# Tuning a nanobody against a HigA antitoxin

The target is a bacterial addiction module antidote protein of the HigA family: MHIPANRPPTHPGKILKEEFLILMGITQQELANQLKMSYQRISEIVNEKRGISESTALRLAKFFDTSVEFWFNLQRACNLYYAQKKNLKY

The starting binder is a 116-residue nanobody: QVQLVESGGGLVQPRGSLRLSCAASGFISSINAVSWYRQAPGKEREMVSTILIRNDFKNYSDSVKGRFTISRDNAKNTVYLHMNSLKPEDTAVYYCNALSRYYEPWGQGTQVTVSS

Modelled complex:
Amino acid sequence: MHIPANRPPTHPGKILKEEFLILMGITQQELANQLKMSYQRISEIVNEKRGISESTALRLAKFFDTSVEFWFNLQRACNLYYAQKKNLKY
Amino acid sequence: QVQLVESGGGLVQPRGSLRLSCAASGFISSINAVSWYRQAPGKEREMVSTILIRNDFKNYSDSVKGRFTISRDNAKNTVYLHMNSLKPEDTAVYYCNALSRYYEPWGQGTQVTVSS
């Protein structure tokens, strides 16, 4: 398990925005249309208010031709970081 | 490694046409998308068009919609930008970029000049 010790890992929504949408000139609404997802859900992911579910990871991987694991691993790192932070309070 | 070579730029009259080429070599299986950008003197680089390689999804900036077409030739590992109805505002250095999550390889650019 490889989790950064002192800072949160980059949220997958930031990666989606900065490494995909901005570079390719794809709007959040256009992505929502292509993935058959609501604009609100895409916006919440991009603004780091919502994580990427398994279903969303599959849709992103199909559309952008990435591995599904790329998205899973980004989300899993965030989940483990925050779970560890809760446990370390004790 | 991926290498990109742009070609096809030149001087053209208004309402003329050009075809730009972006030839890829090296580890081309890592390329998920190819985008064209342009940069006019004193301006920031802006996206012009993107093609997603696997599903052939194509995107265009509003300024070029209906005038430019992006396409690819898999046998030649080349992406084309077909530019029609050219305007003086299209004058810029055009760059292609292979959108890979590990590298952002840029070509050297090709100058397009539309006379006024």

The site includes the target's helical residues Glu19, Leu23, Met24, Glu30, Gln34, Phe63 and Phe64, and loop residues Gly25, Ile26, Asp65 and Thr66. The nanobody meets it with all three CDR loops, plus framework residues Tyr37 and Met47. Numbering is sequential along each chain, rather than following an antibody scheme.

Structures and binding effects alike come from a computer model, not from measurement. Each variant is built on the running best and compared with it.

## Variant 1: L52V and N55F

With L52V and N55F, both in CDR2, predicted affinity decreases sharply. The binder's Leu52 rests against the target's Met24 and Phe63, while its Asn55 hydrogen-bonds to the Phe63 backbone. Valine has less reach and phenylalanine cannot form that bond, so either might explain why the model finds no reliable complex.

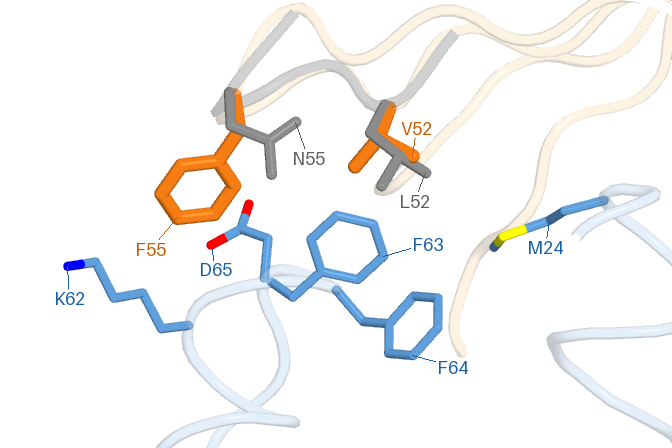
L52V and N55F laid onto the earlier pose near Met24 and Phe63, with old side chains gray, new ones orange and target residues blue. Here and below, any dashes link polar atoms that lie close in one sampled model; some don't hold up in repeat predictions, and the text doesn't count them.

## Variant 2: R54G and F57Y

The CDR2 pair R54G and F57Y is predicted to diminish binding greatly, leaving the docking uncertain. Glycine gives up Arg54's salt bridge to the target's Asp65. Tyrosine adds a hydroxyl to a ring lying against the target's Ile26, Glu30, Gln34 and Phe63. The lost charge pair seems the likelier cause.

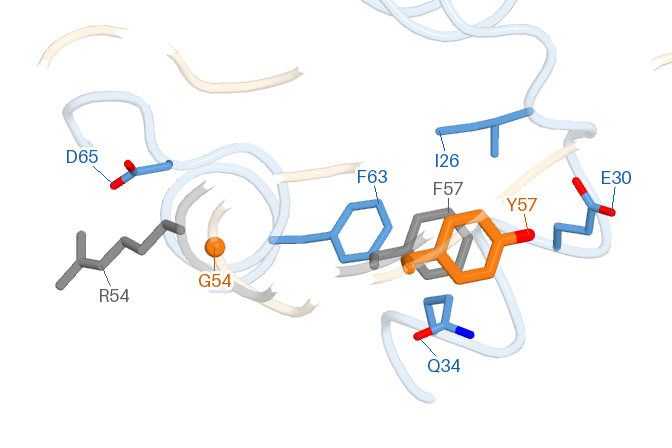
R54G and F57Y with the target's Glu30, Phe63 and Asp65.

## Variant 3: A33L and L52W

Computed binding goes far down with A33L and L52W, and no convincing complex emerges. Ala33, in CDR1, only grazes the target's Met24, which Leu52 also contacts. Enlarging both may crowd the same spot.

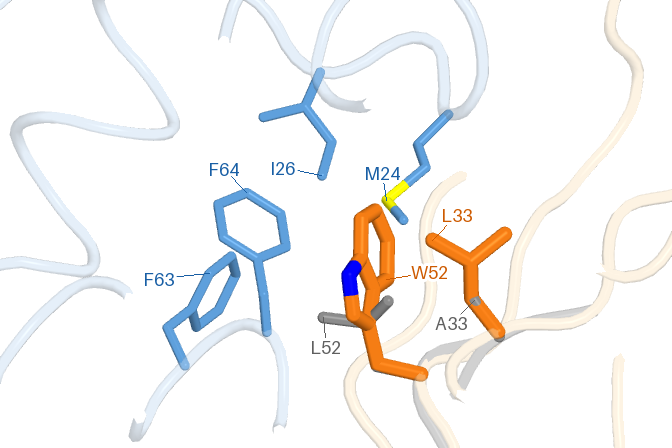
A33L and L52W laid onto the earlier pose beside the target's Met24 and Phe63.

## Variant 4: F57Y and L99H

Combining F57Y with L99H brings a predicted gain. Tyr57 keeps the ring's contacts and adds a hydrogen bond to the target's Glu30, whose carboxylate is a natural partner for a hydroxyl. In CDR3, His99 lies against the target's Leu23 as well as Met24, where leucine reached only Met24.

Either could be responsible, and both join the running best. Tyrosine's acceptability here also points toward R54G as the problem in variant 2.

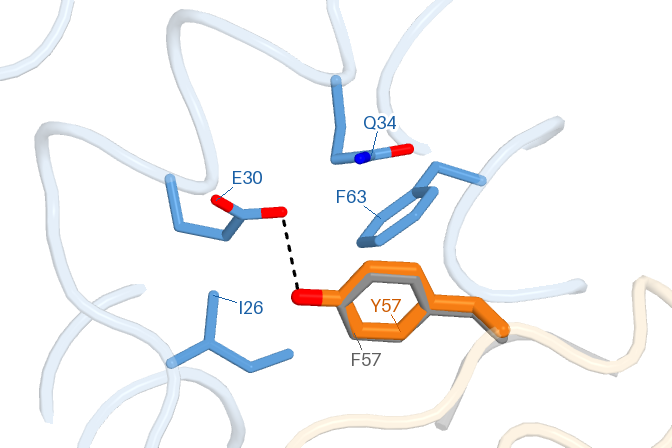
F57Y among the target's Ile26, Glu30, Gln34 and Phe63.

## Variant 5: E104N

E104N, in CDR3, leaves predicted affinity about the same. Glu104 starts out near the target's like-charged Glu19, but has no stable contact in the running best, so there may be little repulsion to relieve. Asparagine merely brushes the target's Leu23 and is not kept.

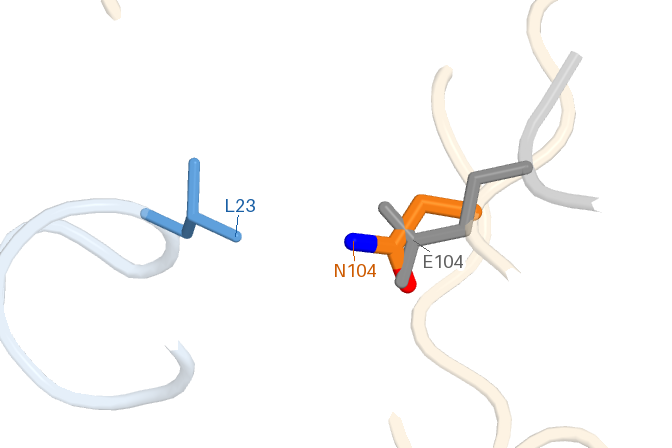
E104N beside the target's Leu23.

## Variant 6: S35N and T50A

S35N with T50A is predicted to be harmful. Binder position 35 only skims the target's Leu23 and Met24, before and after. In CDR2, Ala50 still touches Met24 but lacks the hydroxyl that bonds Thr50 to its backbone. That loss plausibly outweighs a new hydrogen bond from the binder's Asn32 to the target's Phe64 backbone.

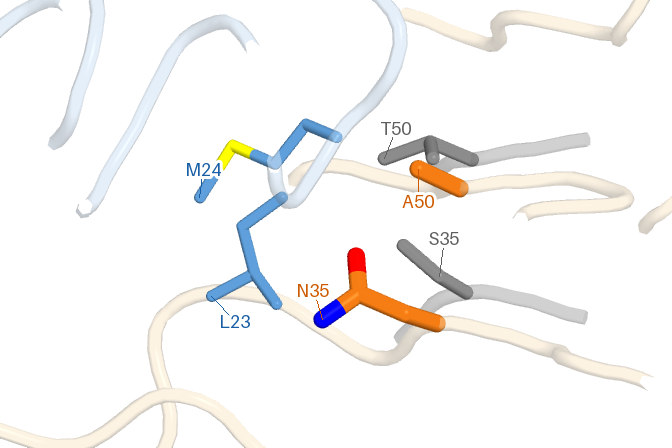
S35N and T50A next to the target's Leu23 and Met24.

## Variant 7: N55K and Y57W

N55K and Y57W produce a large predicted loss, with no dependable binding geometry. Lysine is much longer than the asparagine that bonds to the target's Phe63 backbone. Tryptophan is bulkier than tyrosine and lacks its hydroxyl for Glu30. Either could disturb the fit of CDR2.

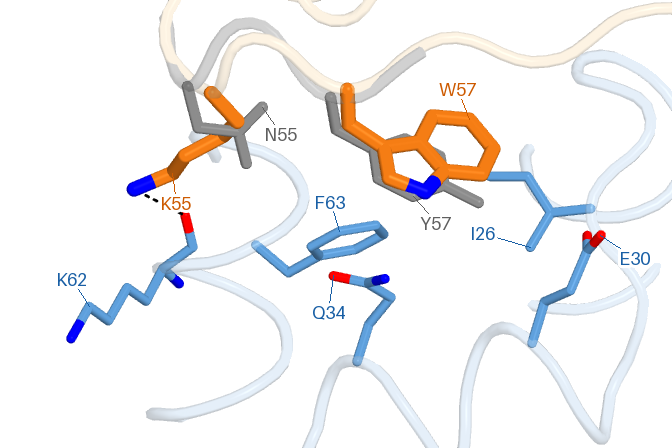
N55K and Y57W near the target's Glu30, Lys62 and Phe63.

## Variant 8: L52F

L52F alone makes predicted affinity fall steeply, and the model cannot place the nanobody with confidence. Phenylalanine is hydrophobic like leucine, so the trouble is probably shape: a rigid ring may not fit against the target's Met24 and Phe63.

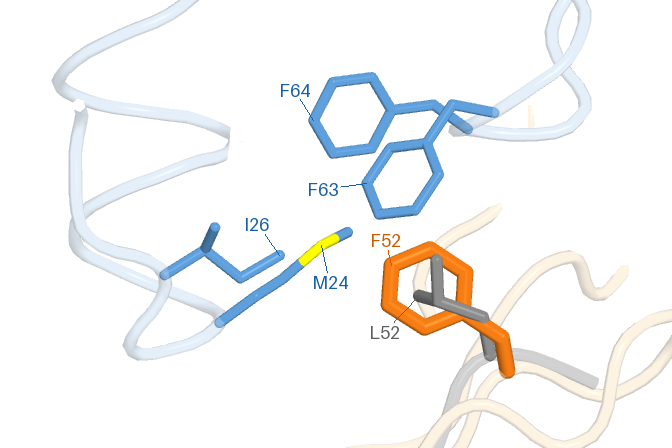
L52F with the target's Met24, Ile26, Phe63 and Phe64.

## Variant 9: A33G and V34I

Computed binding goes up with A33G and V34I, both in CDR1. Gly33 loses alanine's faint touch on the target's Met24, and position 34 has no lasting target contact either way, so their contacts do not explain the result. The loop may settle differently, since neighboring Asn32 gains a hydrogen bond to the target's Phe64 backbone. Both mutations are carried forward.

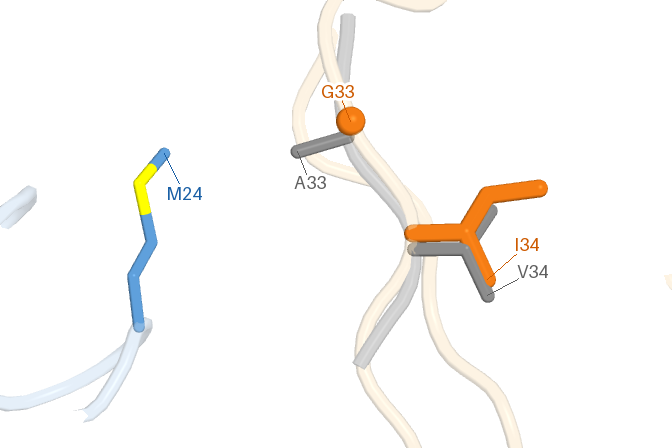
A33G and V34I near the target's Met24.

## Variant 10: R54M and N59D

R54M plus N59D is predicted to be very harmful, and yields no trustworthy complex. Methionine cannot replace Arg54's salt bridge to the target's Asp65. Asn59, also in CDR2, hydrogen-bonds to the backbone of the target's Met24 and Gly25. Aspartate has a similar shape but no side-chain donor, and might repel backbone carbonyls.

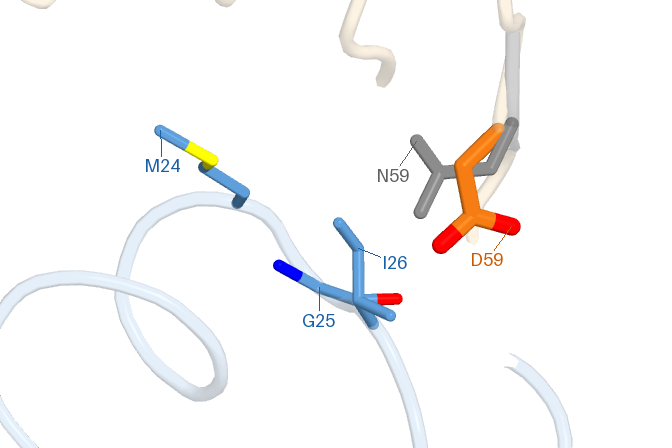
N59D laid onto the earlier pose by the target's Met24, Gly25 and Ile26.

## Variant 11: L52N

Predicted affinity decreases drastically with L52N, and the binding mode becomes uncertain. Asparagine is near leucine's size, but brings a polar amide to the target's nonpolar Met24 and Phe63. Together with L52F, this suggests the position needs both the right shape and hydrophobicity.

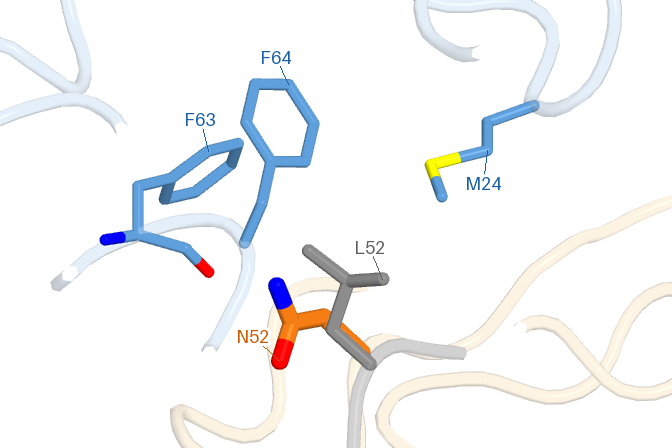
L52N laid onto the earlier pose beside the target's Met24, Phe63 and Phe64.

## Variant 12: T50K and Y57M

T50K and Y57M send computed binding far down, without a credible docked structure. Lysine puts a long, charged chain where compact Thr50 meets the target's Met24. Methionine removes the flat ring spanning the target's Ile26, Glu30, Gln34 and Phe63. Their effects cannot be separated.

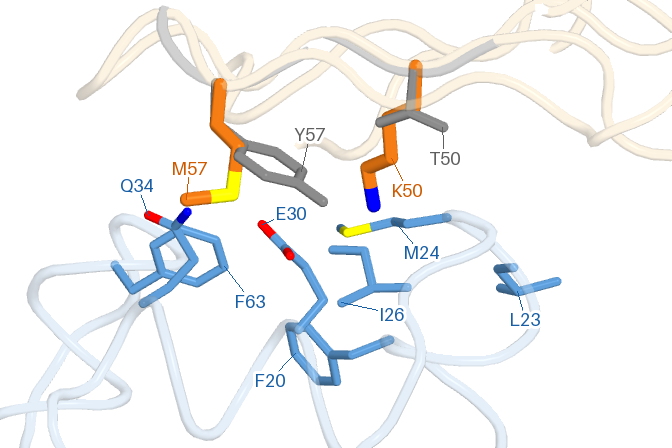
T50K and Y57M laid onto the earlier pose around the target's Met24, Ile26 and Phe63.

## Variant 13: T50Y

On its own, T50Y causes a major predicted loss, and the model no longer settles on a complex. Tyrosine keeps a hydroxyl, but probably holds it too far out to bond to the target's Met24 backbone, on a ring too large for the space.

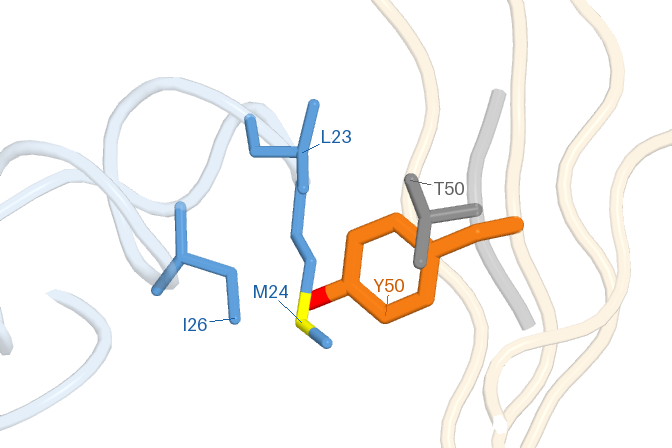
T50Y with the target's Leu23, Met24 and Ile26.

## Variant 14: L52I and N59F

L52I with N59F is predicted to diminish binding severely, leaving the nanobody's placement in doubt. Isoleucine branches closer to the main chain than leucine, which may alter packing against the target's Met24 and Phe63. Phenylalanine cannot make Asn59's bonds to Met24 and Gly25, so isoleucine need not be the cause.

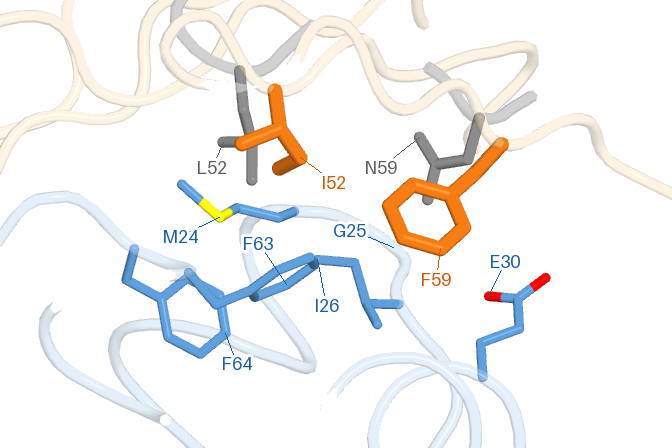
L52I and N59F near the target's Met24, Gly25 and Phe63.

## Variant 15: N32R

N32R, in CDR1, is predicted to boost binding. Asn32 touches the target's Asp65 and hydrogen-bonds to the backbone at Phe64 and Asp65. Arginine gives up the Phe64 bond, keeps both Asp65 interactions and extends to the target's Thr66. Its longer reach may account for the gain, and its charge suits an acidic neighbor, although no salt bridge appears. It enters the running best.

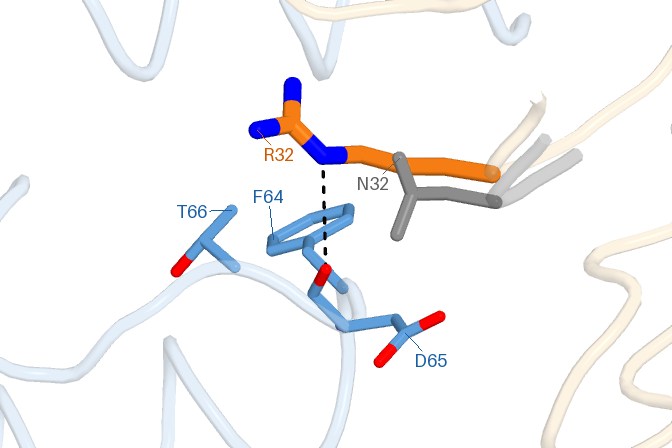
N32R beside the target's Phe64, Asp65 and Thr66.

## Variant 16: N55F and E104V

With N55F and E104V, predicted affinity decreases. Phe55 trades the hydrogen bond to the target's Phe63 backbone for packing against Lys62 and Phe63, while Val104 loses glutamate's slight contact with the target's Glu19 and Leu23. Since E104N was neutral, the missing hydrogen bond is the more likely cause. Neither mutation is kept.

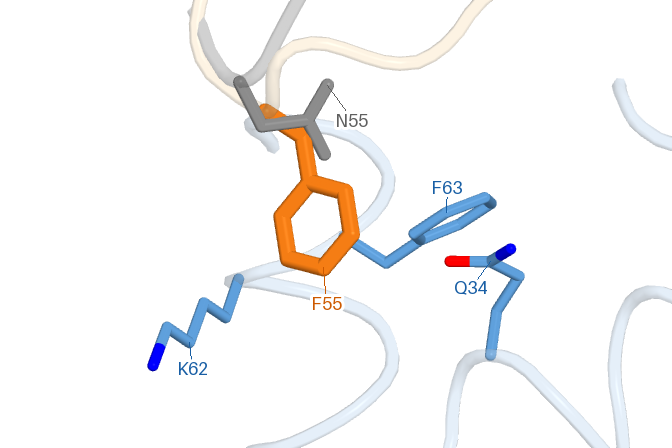
N55F with the target's Gln34, Lys62 and Phe63.

## The final design

The overall best is variant 15, which carries N32R, A33G, V34I, F57Y and L99H: QVQLVESGGGLVQPRGSLRLSCAASGFISSIRGISWYRQAPGKEREMVSTILIRNDYKNYSDSVKGRFTISRDNAKNTVYLHMNSLKPEDTAVYYCNAHSRYYEPWGQGTQVTVSS

Its predicted binding is far better than the starting design's, and the model is confident in its interface.

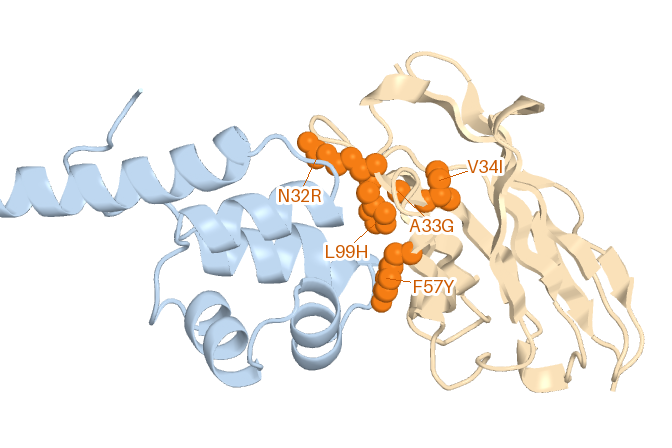
The final complex, with the target pale blue, the binder pale orange and side chains that differ from the start as orange spheres.

## What this target wants

The predictions favor a close hydrophobic fit around the target's Met24 and Phe63, ringed by hydrogen bonds to its backbone. The binder's CDR2 carries much of this. It appears to need leucine at 52, a small hydroxyl side chain at 50, asparagine donors at 55 and 59, and a positive charge at 54 facing the target's Asp65. Framework Tyr37 and Met47, never varied, add contacts along the target's Leu23 to Gly25.

Predicted gains come from around that core: a long arginine at 32, Tyr57 paired with His99, and Gly33 paired with Ile34. Position 104 seems to contribute little.

The clearest things to avoid, by these predictions, are an aromatic ring at 50 or 52 and a polar amide at 52. Removing the salt bridge at 54, the ring at 57 or the backbone bonds at 55 and 59 also looks costly, though those changes are only seen in pairs.